Client: The target is Partner of bursicon-like, from Octopus.

Target sequence: MHILSSLLVLLASLHHISSQDCQTLRSEINVNKYVNTVYRGRHVEVRCTGRLALNKCEGTCWSYESPSVTDPRGFKKKCNCCREKKLVSRNIVLDECYDSVTGTYLHGLYPTISIKEPIQCVCRECASFI

Starting minibinder: VVEFEGLKYEESYDYDDKKLYIIVSANGQKASITKDNASLINVTFFPDPDVDKLYVYFQIYDYDDDEVRFYEYEYDIKKKKLRFVRIIR

Here is the predicted structure of the unmutated complex.
């Protein structure tokens, strides 16, 4: 029992040390899109909805800030975020469309939407817009 | 590549030439749209089971004349024949 107890504490400590956890996770979102299209030979505006399963980046990344005598600002810091490394474009067909004026369901309309989803996520600098 | 009930399309755009390319295909048949200075805004599939046909509408904006047009394609499910139908303004 005493040895097993020490092993559990050690395993918990090792888990805590390696707690950077940036993953690509599957999630489900609801979408709404207004589309101008043709319905039975006439122009319509429709609102189409759907539920989509998409990847997202989620997790924790370590960051630090420490004093530095060599940095002109007097400190050195690094902030990391779980961000997209690679994106793919996906085209999704929606299947629940309603006339945007009357709210009437229009069956048989299947417009597309284009979305980008991550296929790989990585911890990298939060301000990488530049 | 987008697929709906055996009808496929693929869009590409040449930024250097400002050309829009769309390939529409079904059952090994291909058709294409090539337009200068244009953008694909939206694509809508419309199955019509009463006549065993599948329609697709490409909403294309033409930057030269500032107009939107719908390119209508038909796939006859029984005859397995893909064809261009018309342009709708």

Consultant: All structures and binding effects here are computed predictions, with nothing measured experimentally.

Client: What does F46L+R89P do to the binder?

Consultant: Predicted binding is unchanged, so the starting design remains the running best. The smaller L46 still rests on target Y39, trading R40 and G108 for L109. Position 89 hydrogen-bonds to target H43 through its backbone, which proline also manages.

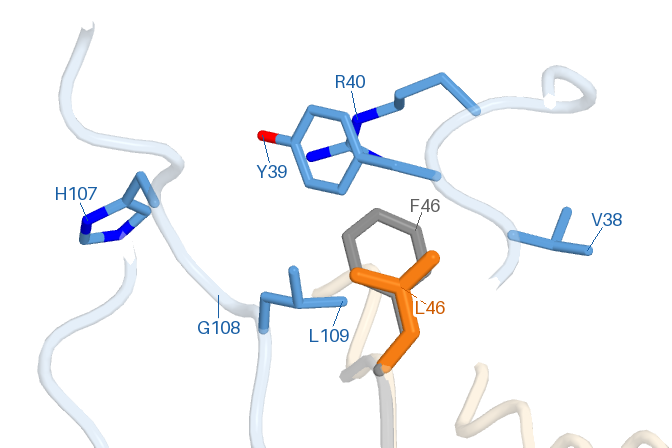
F46L beside target Y39, R40, G108 and L109, with the old side chain gray, the new one orange and target residues blue. Dashes in these pictures mark polar contacts in a single prediction; the discussion ignores those that don't recur across predictions.

Client: And T44I+F70L+I88M?

Consultant: That mutant is predicted to be severely damaging. It has no reliable pose, so I can only describe what is replaced. Binder T44 hydrogen-bonds to target T37, which isoleucine's side chain cannot do, while binder F70 and I88 both cover target V38. Any of the three could be responsible.

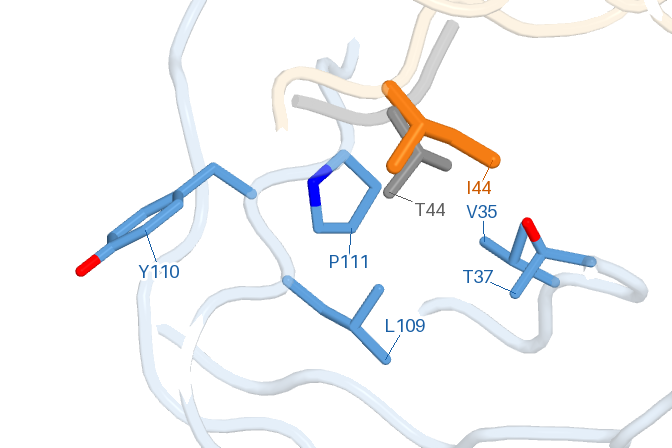
T44I near target T37 and P111.

Client: How does V43S+Q59T+F70I fare?

Consultant: It underperforms in silico. S43 keeps the backbone pairing with target T112, and T59 gains a hydrogen bond to the backbone of target N36. However, I70 loses the ring's packing against N36, and the new polar contact may not make up for it.

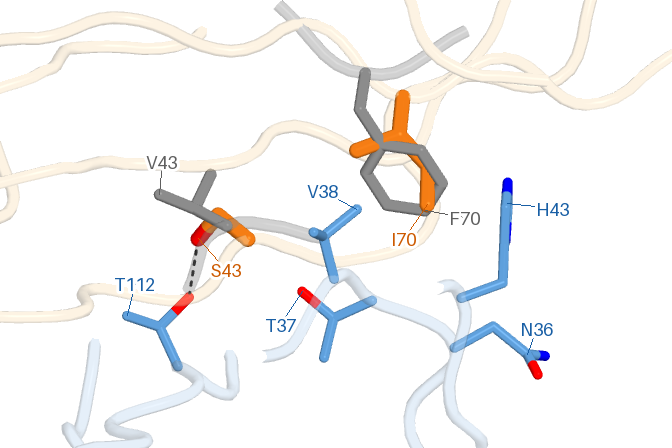
F70I and V43S with target N36, T37, V38, H43 and T112.

Client: What about F46Y+F70Y?

Consultant: The pair is predicted to be neutral and is not kept. Both rings retain most or all of their packing, and each gains a hydrogen bond: Y46 to target R40, Y70 to the backbone of target N36. These may only repay the cost of taking hydroxyls out of water.

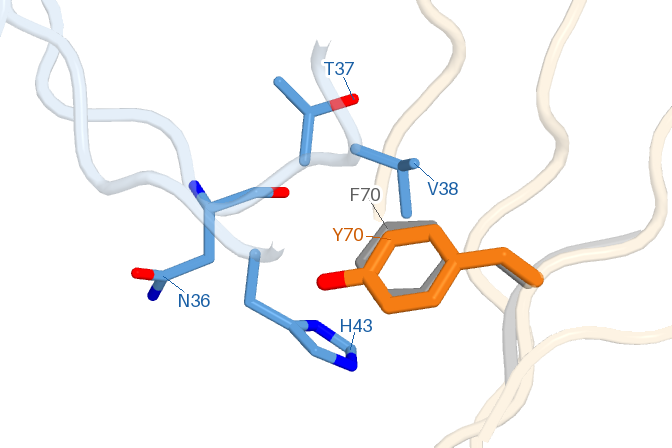
F70Y beside target N36, T37, V38 and H43.

Client: What happens with Y9R+N42F?

Consultant: Predicted binding is reduced, and the binder docks differently. R9 gives up tyrosine's hydrogen bond to target T112 and reaches S114 and I115. F42 leaves target V35 for K33, I113 and I115. The new contacts apparently do not compensate for the original fit.

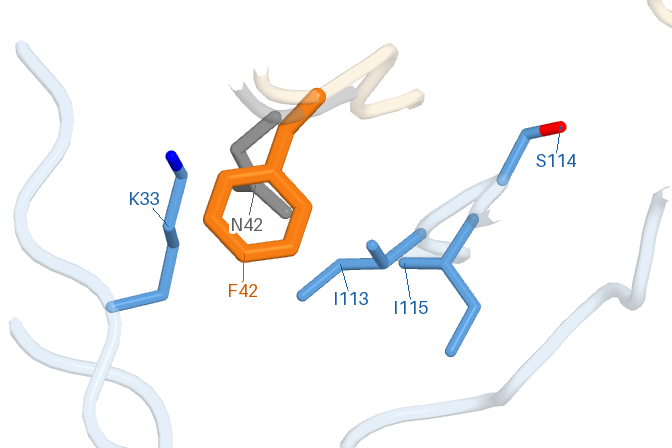
N42F near target K33, I113 and I115, with the old binder overlaid on the new pose.

Client: And Y9F+N42D+P47H?

Consultant: This is predicted to be deleterious, again with a shifted pose. D42 forms a salt bridge with target K33, but F9 lacks the hydroxyl for bonding to target T112, and H47 loses proline's packing on target G108 and Y110. One new charge pair seems insufficient.

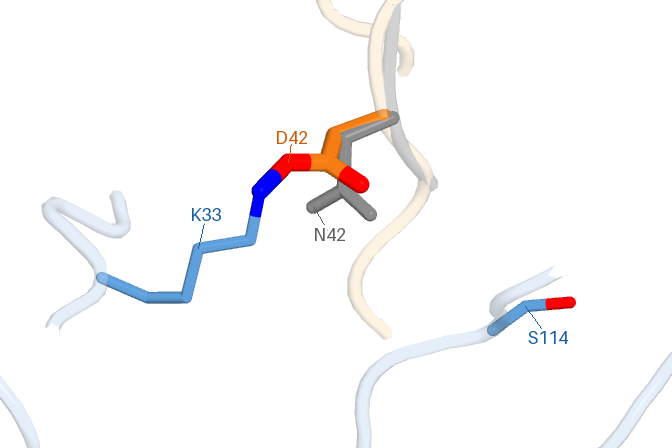
N42D near target K33, with the old binder overlaid on the new pose.

Client: What does Y9W+P47K+I88L do?

Consultant: It is predicted to boost binding and becomes the running best. Unlike proline, lysine has a backbone NH to donate, and K47 now pairs with the backbone of target G108, plausibly extending the strand pairing. Binder D48 also gains a salt bridge to target R40. L88 still covers target V38, while W9 only grazes T112. No mutation can be credited alone.

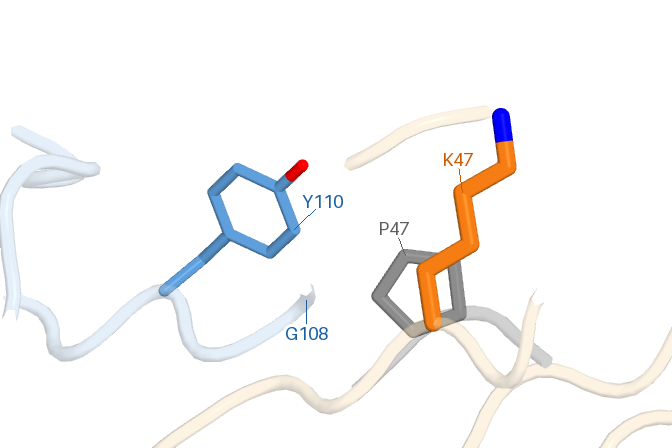
P47K beside target G108 and Y110.

Client: On that background, how is D48Y+Y57F?

Consultant: It underperforms the running best in silico. F57 still packs against target V38. Y48 lies against target R40 but cannot supply a negative charge, and the salt bridges from binder D48 and D50 both vanish, as does F46's packing there. Weakening the hold on R40 is the likelier cause.

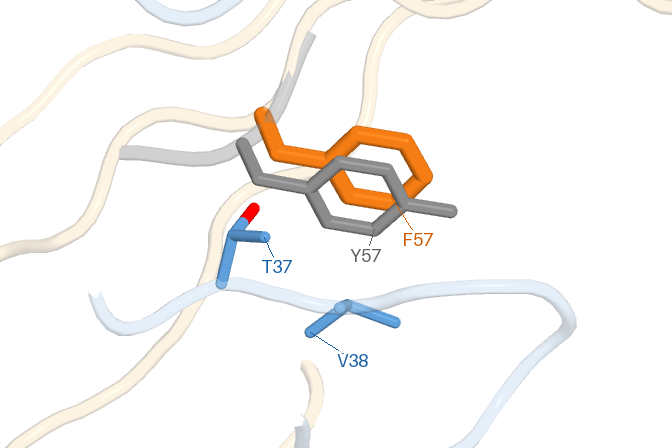
Y57F beside target T37 and V38.

Client: And D50S+R89K?

Consultant: These are predicted to be tolerated, with no gain, so the running best stands. K89 preserves the backbone bond to target H43. S50 drops its salt bridge to target R40, which suggests that bridge is dispensable while binder D48 remains.

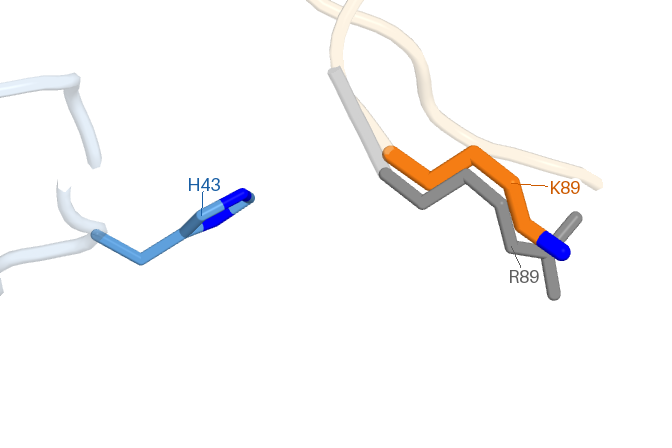
R89K beside target H43.

Client: What of F4N+K47Y+F70M?

Consultant: The combination is predicted to diminish binding. Y47 keeps the backbone pairing with target G108, but the small, polar N4 leaves target Y110. M70 holds target T37 and V38 while losing N36 and H43. Removing two aromatic rings probably costs useful packing, and binder D50's salt bridge goes too.

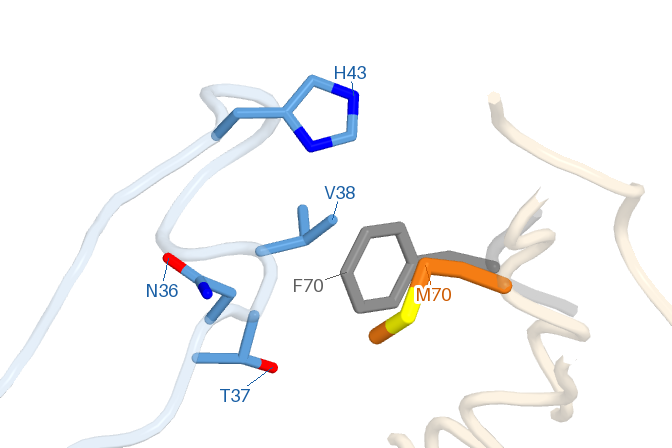
F70M with target N36, T37, V38 and H43.

Client: How about F4W+F70M?

Consultant: Predicted binding is reduced. W4 maintains the contact with target Y110, while M70 again misses target N36 and H43. That points toward position 70, where a flexible chain covers less than a flat ring, though tryptophan could have its own cost.

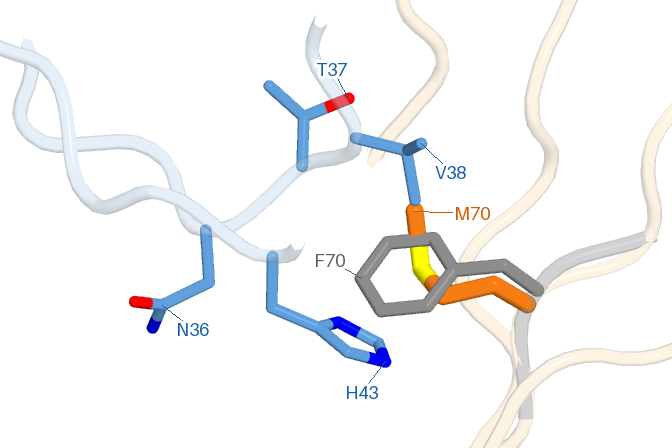
F70M beside target N36, T37, V38 and H43.

Client: What does K8D+I87V give?

Consultant: It outperforms in silico and takes over as the running best. Binder K8 had no stable target contact, whereas D8 hydrogen-bonds to target N91. Neighbouring binder W9 now packs on N91 and bonds to it through its backbone. V87 makes no lasting target contact, so I suspect position 8, although the two are not separated.

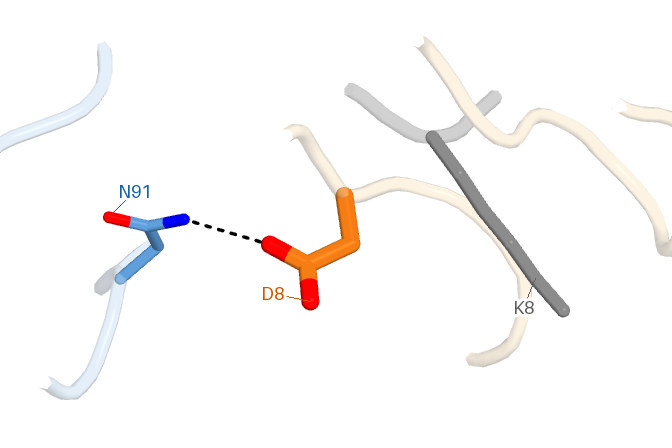
K8D near target N91, with the old binder overlaid on the new pose.

Client: And L7F+V51T?

Consultant: Predicted binding is improved, and both mutations join the running best. Leucine only brushed target V93, but the larger F7 packs against both V93 and Y110, a hydrophobic patch suited to a ring. Binder V2 also reaches Y110. T51 has no steady partner on the target, making F7 the more plausible contributor.

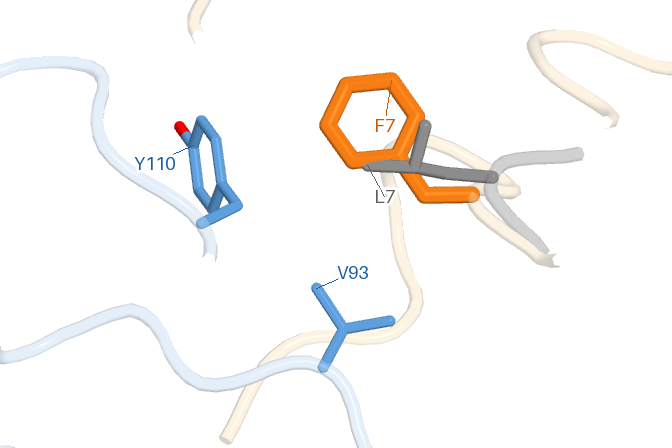
L7F beside target V93 and Y110.

Client: What happens with F45R+K47Y?

Consultant: It is predicted to be strongly deleterious. Both positions keep their backbone pairing, but R45 shifts its packing from target T112 to Y110, putting a charge by that hydrophobic patch. Binder V1 also loses target L52 and I92, and binder V2 its backbone bond to V93. I suspect arginine, but Y47 may contribute.

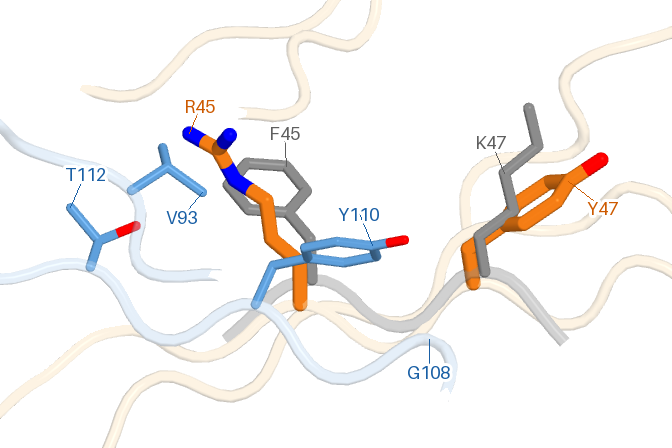
F45R and K47Y with target V93, G108, Y110 and T112.

Client: How does F4M+F70V compare?

Consultant: It underperforms in silico. The short V70 reaches only target V38, giving up T37 and H43. Binder F4 was by now only skimming target Y110, yet with M4 the nearby binder V2 loses target V93 and Y110. Either region could explain the decline.

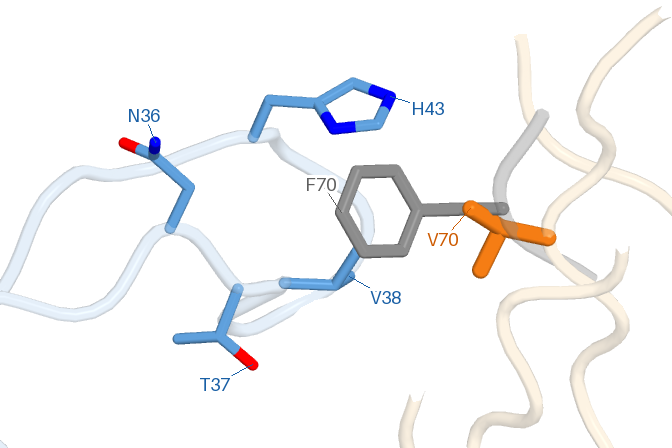
F70V with target N36, T37, V38 and H43.

Client: What about D8S+L88S?

Consultant: This mutant is predicted to be damaging. S8 loses the hydrogen bond to target N91, and S88 no longer covers target V38 and G41. Serine is probably too short for either role. Binder V1's contacts slip as well.

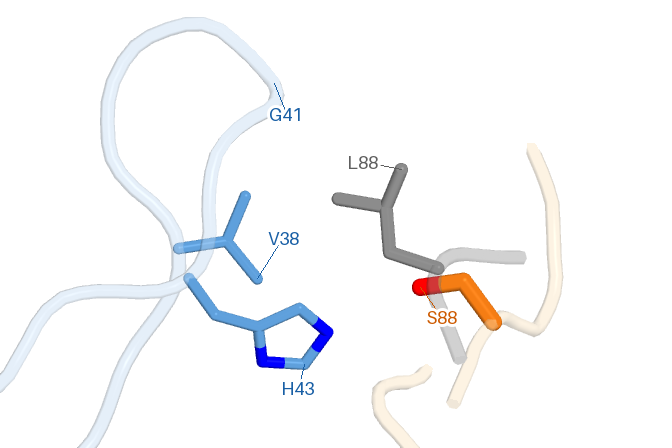
L88S near target V38, G41 and H43.

Client: And F45H+K47T+R86L?

Consultant: Predicted binding is sharply reduced. The more polar H45 keeps its backbone pairing and adds a hydrogen bond to target Y110, but stops packing on T112. T47 loses the pairing with target G108, and binder V1 lets go. R86 was only at the edge of target G41, so the changes at 45 and 47 are likelier causes.

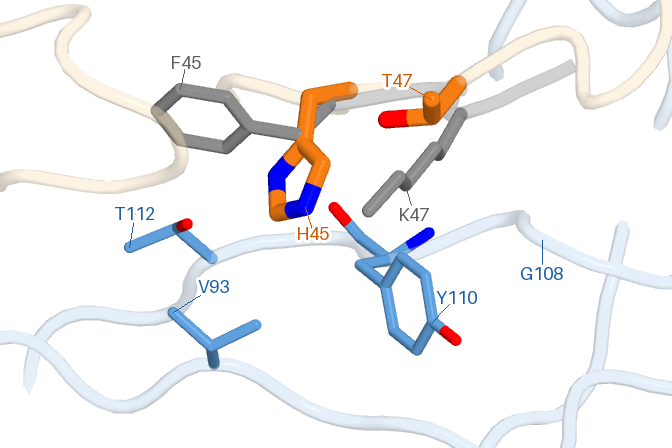
F45H and K47T with target V93, G108, Y110 and T112.

Client: Which design comes out best overall?

Consultant: The one carrying L7F+K8D+Y9W+P47K+V51T+I87V+I88L. Its predicted binding is greatly improved over the start, and its interface is modelled with confidence.

Final sequence: VVEFEGFDWEESYDYDDKKLYIIVSANGQKASITKDNASLINVTFFKDPDTDKLYVYFQIYDYDDDEVRFYEYEYDIKKKKLRFVRVLR

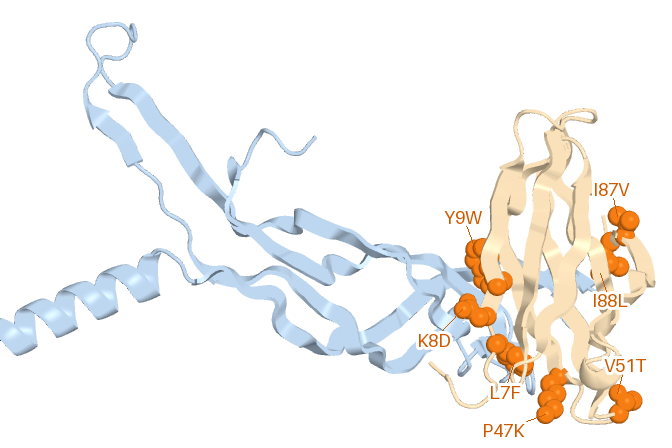
The whole final complex, with the target pale blue, the binder pale orange and side chains that differ from the start as orange spheres.

Client: So what does this target want from a binder?

Consultant: The predictions favor a strand whose positions 43, 45 and 47 pair with the backbone of target T112, Y110 and G108. They favor phenylalanine at 45, threonine at 44 for target T37, and lysine over the starting proline at 47.

On one flank, they favor binder V1, V2 and F7 covering target L52, I92, V93 and Y110, with binder D8 and W9 engaging N91. On the other, they favor phenylalanine or tyrosine at 70 and a hydrophobic residue such as leucine at 88 around target V38, plus aspartate at 48 for target R40. Binder positions 46, 50 and 89 look more forgiving.

The changes to avoid appear to be charged or polar residues at 45, nonaromatic ones at 70, serine at 8 and 88, and removing both salt bridges to target R40. Since mutations come in groups, each of these preferences remains an inference.